A tryptophan in a loop, surrounded by helices bearing both oily and charged side chains, was the landmark of our site on bacterial holo-[acyl-carrier-protein] synthase. The binder was a nanobody. Every structure and binding effect here was computed, and none was measured.

The target sequence: MICGLGIDLVEISRIEQMLARWPERFVQRVFTPEEIALCESRGNRAAAFAARFAAKEAFSKALGTGVDKNFSWKDFAVHNHENGRPQPALSSRLAKRLQGTAVHVSLSHSDHYATAVVILEKTAWKI

The starting nanobody, numbered sequentially rather than by an antibody scheme: QVQLQESGGGLVQPGGSLRLSCAASGTDFILYYMGWYRQAPGKERELVASITSADSTKYAESVEGRFTISRDNVKNTLYLQMNSLKPEDTAMYYCRDLIFGSWGQGTQVTVSS

Co-folded model of the target and the binder:
Amino acid sequence: MICGLGIDLVEISRIEQMLARWPERFVQRVFTPEEIALCESRGNRAAAFAARFAAKEAFSKALGTGVDKNFSWKDFAVHNHENGRPQPALSSRLAKRLQGTAVHVSLSHSDHYATAVVILEKTAWKI
Amino acid sequence: QVQLQESGGGLVQPGGSLRLSCAASGTDFILYYMGWYRQAPGKERELVASITSADSTKYAESVEGRFTISRDNVKNTLYLQMNSLKPEDTAMYYCRDLIFGSWGQGTQVTVSS
């Protein structure tokens, strides 16, 4: 059963401006070390960061609730499986809150925008 | 790095309106992801409204339909238009940079007859 849905759209140029203005502080504030390494290995690093920023926003919308400051940016991340597919990653605290809930993420971008979709799905209960 | 200064608070009667402003200064800052929070006496700060760089907005249920967040990127100013004010809206109101977590000093809003 789907219990949450979020989508977000981010201008890549805005992320470029933040990367240019605060190259360390913005990145270290918002992204996990694993996300940073992945995004910096990409040919279009700004688009990779923008997509993951959109994913964090989409996740917040899918929850439908506010998050405290320890919960906001790094509590939800997008890594890759070895096969290159995006993989959602939750902090320990958030994973406990969402026990029994599957998290799905999809990312895409054009030249100017990055987008992400997050779906929260309750798993079927068995007795 | 980013300096935030709120203004526009005051005393108002129930049903009245106020417009809060938050001026951002310091570096050449573009307002990317901003929010308004409030703290009533004896309560925790709560998110009232937020706005992204793409002008996507989100509101607390208690204020939806009555409050409007907006910004002016030319003036580098965030706004909160508050209509149909209730005594329950009495609080210190803060603007916040949701990327870096900087807070303003706050502006008091008091709704009483």

That tryptophan was the target's Trp73, touched by the binder's Tyr33, Leu98 and Ile99. Each variant was made from, and compared with, the best design so far, which we will call the template. Mutated residues are always the binder's, and the partners they touch are the target's.

We began with Tyr33 to Arg in CDR1 and Ala54 to Asn in CDR2. Tyr33 had hydrogen-bonded to Glu57 and leaned on Trp73, while Ala54 had no steady partner. Predicted binding improved, and this became the template. Arg33 formed a salt bridge with Glu57, hydrogen-bonded to Ser60 and lay against Phe71 and Trp73. Asn54 hydrogen-bonded to Asp8 and the Leu9 backbone. Either set of polar contacts could explain the gain.

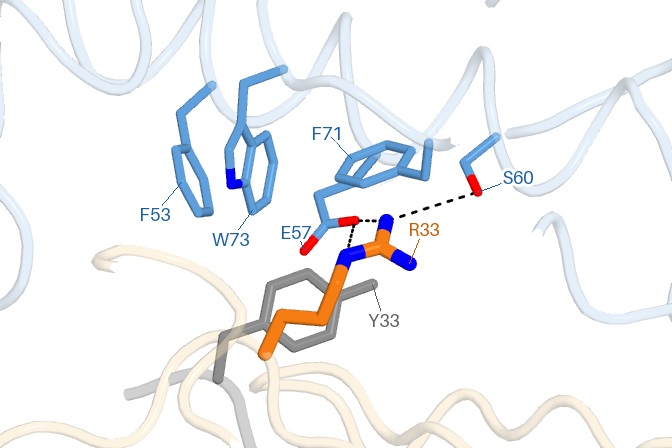
Tyr33 to Arg, with the old side chain gray, the new one orange, and target residues including Glu57, Ser60 and Trp73 blue. Each close-up shows one of several predicted models, with close polar atoms joined by dashes; the discussion ignores those that don't recur across predictions.

Next came Asn54 to Pro with Gly101 to Gln in CDR3. Asn54 had held Asp8 and Leu9, and Gly101 had only grazed Arg29. This variant ranked far lower. Gln101 gained a hydrogen bond to Arg29, but Pro54 merely rested on Leu9. Proline cannot donate hydrogen bonds and restricts the backbone, so it may have loosened CDR2.

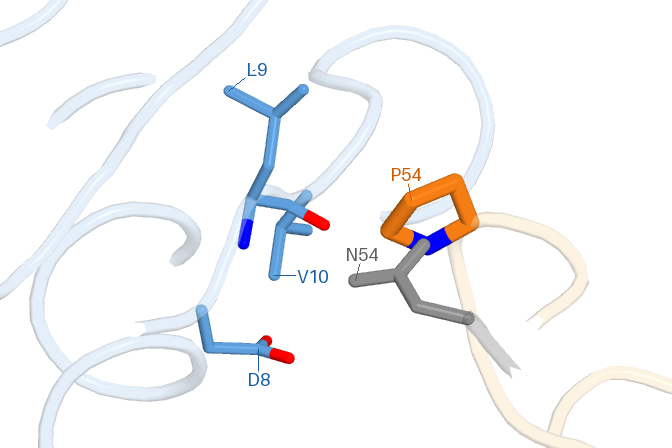
Asn54 to Pro beside the target's Asp8, Leu9 and Val10.

Asp28 to His with Asn54 to Phe changed a CDR1 residue salt-bridged to Arg21, along with the partner of Asp8. Predicted affinity fell. His28 found no lasting contact, and Phe54 lay against Leu9. A hydrophobic contact apparently could not repay the polar losses.

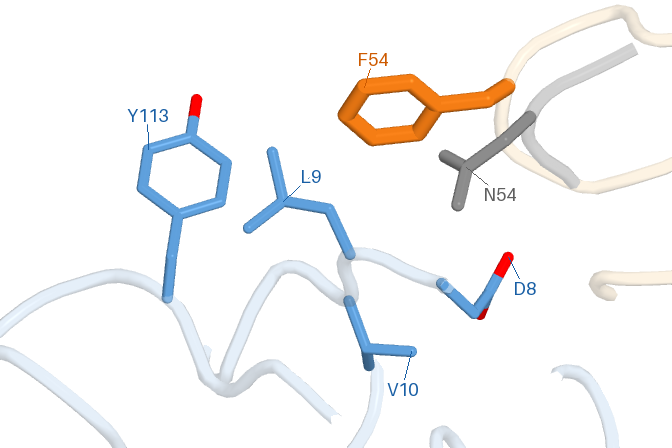
Asn54 to Phe with the target's Asp8, Leu9 and Tyr113.

Tyr59 to Ile altered a CDR2 residue that skimmed the target loop from Thr65 to Val67. Predicted binding was essentially unchanged, and the template stayed. Isoleucine skimmed the same residues, suggesting that the ring contributed little.

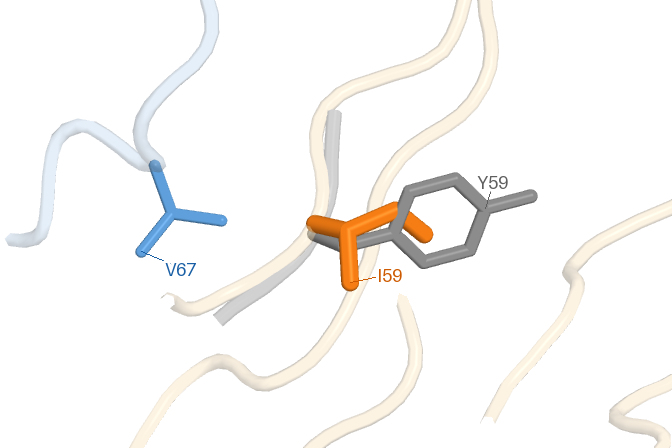
Tyr59 to Ile near the target's Val67.

Phe100 to Tyr added a hydroxyl to a CDR3 ring nestled among Met18, Trp22, Arg25 and Phe26. The predicted effect was strongly negative. The variant could not be placed reliably on the target, so we can only infer that a polar tip suited this largely oily pocket poorly.

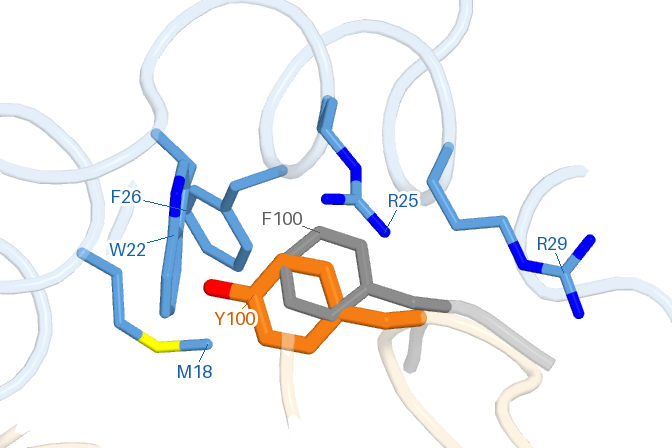
Phe100 to Tyr among the target's Met18, Trp22, Arg25 and Phe26.

Phe29 to Tyr came with Asn54 to Tyr. Phe29, in CDR1, had rested on Trp22, while Asn54 bonded to Asp8 and Leu9. The pair was predicted to bind much more weakly. Tyr29 still met Trp22, whereas Tyr54 touched Leu9 without the hydrogen bonds, making position 54 the likelier cause.

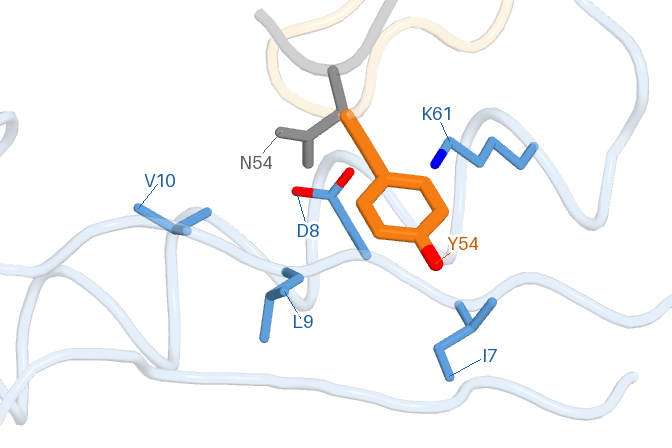
Asn54 to Tyr beside the target's Asp8, Leu9 and Lys61.

Arg33 to Lys with Gly101 to Asn changed the residue spanning Glu57, Ser60, Phe71 and Trp73, plus the glycine near Arg29. It ranked lower. Lys33 kept the salt bridge but lost Ser60 and both rings, while Asn101 hardly reached Arg29. Arginine's broad, flat end probably offered more than charge alone.

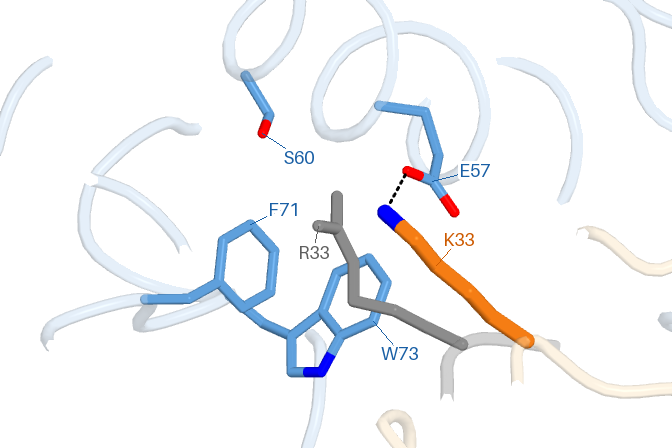
Arg33 to Lys with the target's Glu57, Ser60, Phe71 and Trp73.

Asp28 to Gly with Gly101 to Arg replaced the salt-bridge partner of Arg21 and the light contact with Arg29. Predicted binding was reduced. Gly28 scarcely touched Arg21, and Arg101 pressed against Arg29, positive against positive. Lost attraction and added repulsion may both have mattered.

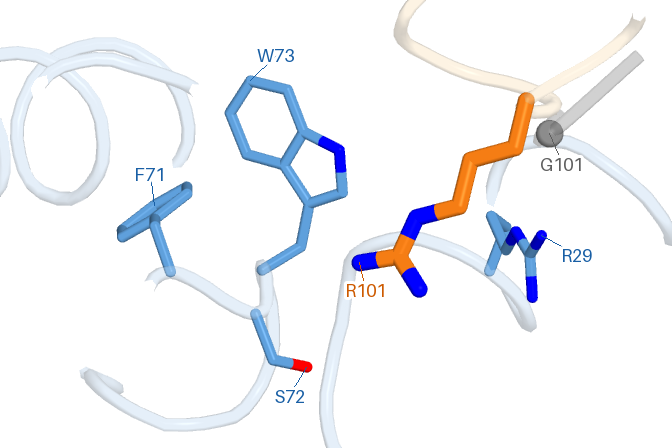
Gly101 to Arg near the target's Arg29, Phe71 and Trp73.

Asp28 to Glu, also with Gly101 to Arg, revisited those contacts with Arg21 and Arg29. Predicted affinity fell sharply. Arg101 again crowded Arg29, and Glu28 had no steady partner, so keeping the charge did not keep the bridge. The contacts did not explain why this fared worse than the glycine version.

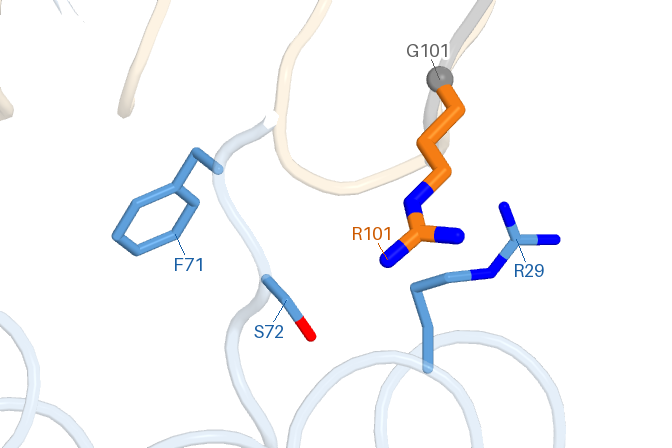
Gly101 to Arg with the target's Arg29, Phe71 and Ser72.

Arg33 to Val and Asn54 to Val put small branched side chains where the template engaged Glu57, Ser60 and Asp8. The predicted effect was negative. Val33 touched Phe53, and Val54 touched Leu9 and Val10, but neither could pair with the target's acids, which likely accounted for the drop.

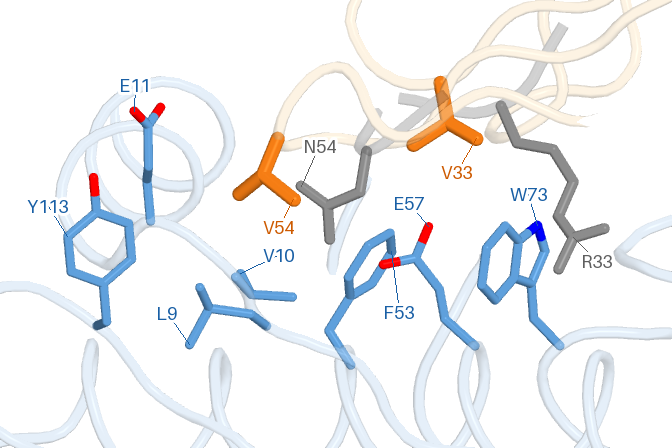
Arg33 to Val and Asn54 to Val with the target's Leu9, Val10, Phe53 and Glu57.

Within CDR2, Asn54 to Met and Ser56 to His changed the partner of Asp8 and a serine brushing Lys61. The variant ranked far lower. No dependable pose emerged to show why, although methionine could not have supplied asparagine's side-chain hydrogen bonds.

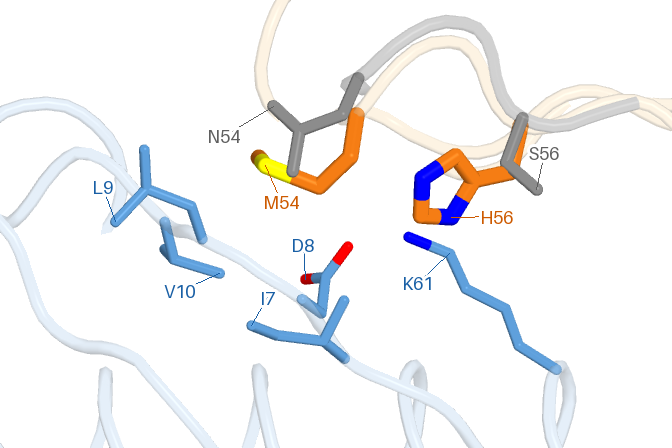
Asn54 to Met and Ser56 to His, laid onto the template's pose, near the target's Asp8, Leu9 and Lys61.

Ser53 to Asn altered a CDR2 residue in faint contact with Arg14. It was predicted to bind more tightly and became the template, carrying Arg33 and Asn54 along. Asn53 sat just within reach of Asp8, Leu9 and Glu57. An amide might suit those acids, but such light contacts did not establish a reason.

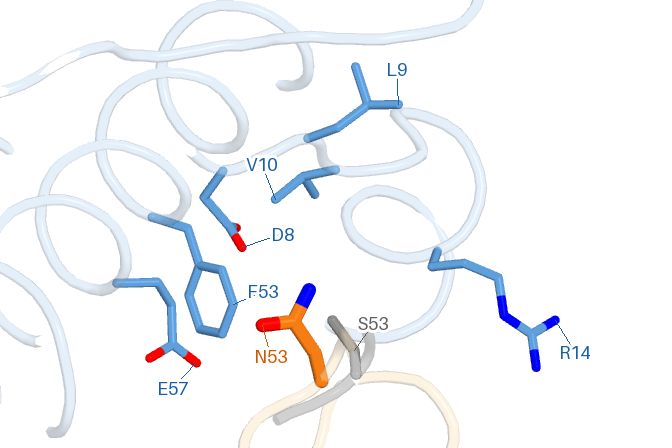
Ser53 to Asn among the target's Asp8, Leu9, Arg14 and Glu57.

Back in CDR1, Leu31 to Ile came with Tyr32 to Arg. Leu31 had grazed Arg14, and Tyr32 had covered Met18. Predicted binding was greatly reduced, and the pose was uncertain. One possibility was that a new positive charge was unwelcome beside a helix already carrying the target's Arg14 and Arg21.

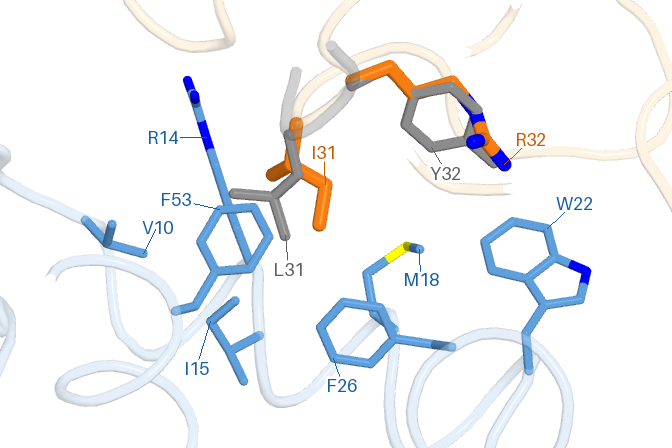
Leu31 to Ile and Tyr32 to Arg near the target's Arg14, Met18 and Trp22.

Ser56 to Val was paired with Lys58 to Gln in CDR2. Ser56 now rested on Lys61, while Lys58 hydrogen-bonded to Ser60 and the Gly64 backbone and stretched along Thr65, Gly66 and Val67. Predicted affinity fell steeply. Val56 kept its contact, but Gln58 only brushed the loop, and the binder's Tyr59 lost a backbone bond to Thr65. Lysine's reach and charged tip probably suited the backbone carbonyls there.

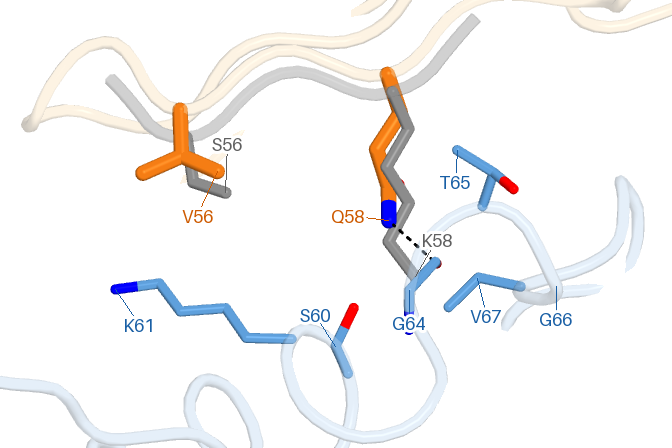
Ser56 to Val and Lys58 to Gln with the target's Ser60, Lys61 and Gly64 through Val67.

Phe100 to Tyr then returned on the newer template, where the ring still met Met18, Trp22, Arg25 and Phe26. Again it ranked far lower. This time there was a pose: Tyr100 kept Trp22 and Arg25, with a backbone hydrogen bond to the latter, but lost Met18 and Phe26. The hydroxyl seemingly kept the ring from settling into the pocket.

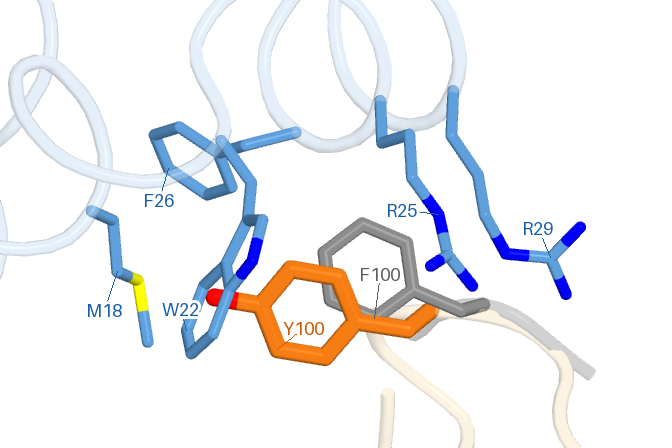
Phe100 to Tyr with the target's Met18, Trp22, Arg25 and Phe26.

Asn53 to Ser with Lys58 to Asn changed the amide near Asp8 and the lysine lying along the Gly64 loop. The variant was predicted to bind more weakly. Ser53 had no stable partner, and Asn58 bonded to the Thr65 backbone but missed Ser60 and Gly64. Undoing the earlier gain and shortening residue 58 could each have contributed.

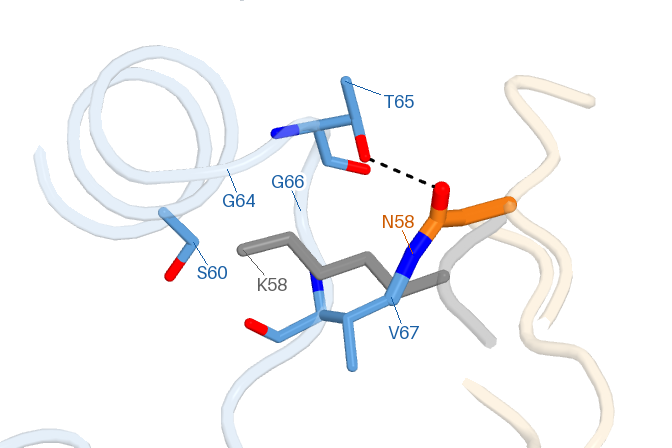
Lys58 to Asn beside the target's Ser60 and Gly64 through Val67.

Ile30 to Val in CDR1 and Thr52 to Ala in CDR2 trimmed one residue that grazed Arg14 and another that rested on Glu57. Predicted affinity rose greatly, and both mutations were kept. Val30 settled against Arg14, and Ala52 nearly let go of Glu57. The binder's Asn53 now lay against Glu57 and hydrogen-bonded to Asp8, and its Leu31 reached the target's Phe53. Smaller side chains may have let their neighbours seat better, though neither mutation was tested alone.

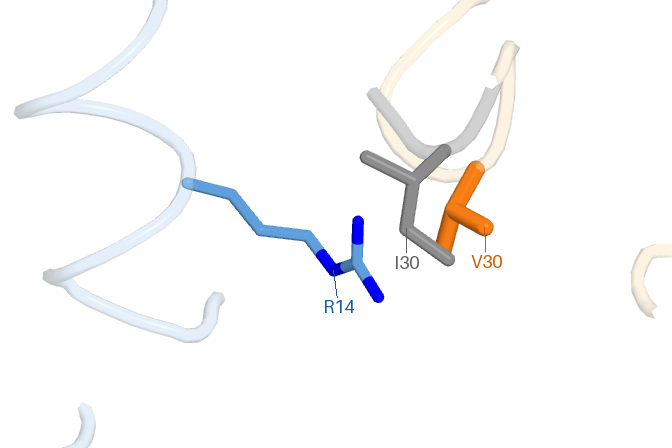
Ile30 to Val beside the target's Arg14.

That variant was the best overall. It carried Ile30 to Val, Tyr33 to Arg, Thr52 to Ala, Ser53 to Asn and Ala54 to Asn, ranked far higher than the start, and had a confidently predicted interface.

Its sequence: QVQLQESGGGLVQPGGSLRLSCAASGTDFVLYRMGWYRQAPGKERELVASIANNDSTKYAESVEGRFTISRDNVKNTLYLQMNSLKPEDTAMYYCRDLIFGSWGQGTQVTVSS

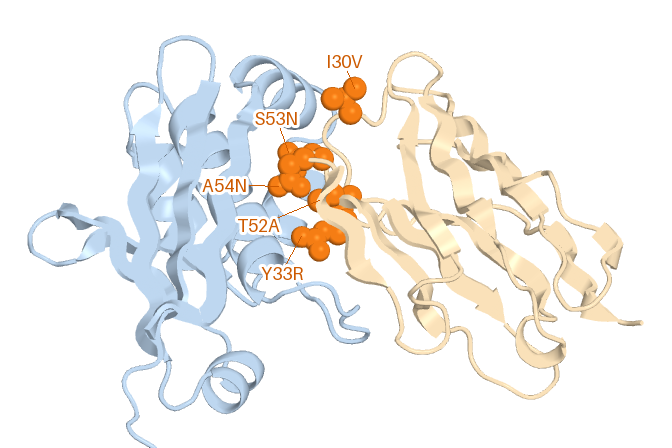
The final complex, with the target pale blue, the binder pale orange and side chains that differ from the start as orange spheres.

So what did this target want? The predictions favored a hydrophobic core, with the binder's Ile99 against Met18, Phe26, Phe53 and Trp73, its Phe100 beside Trp22, and its Leu31 and Tyr32 over Met18. Around that core they favored specific polar side chains on the binder: arginine at 33 for Glu57 and the nearby rings, asparagines at 53 and 54 for Asp8, and lysine at 58 for the backbone of Ser60 and Gly64. They also favored the smaller pair of Val30 and Ala52, and retaining Asp28, which paired with Arg21 early on and Arg14 in the final model.

The clearest thing to avoid, by these predictions, was a hydroxyl on the binder's Phe100. Variants also ranked lower when they replaced Asn54, shortened Lys58, put arginine at 32 or enlarged Gly101 beside the target's Arg29, although those lessons all came from paired mutations and are less certain.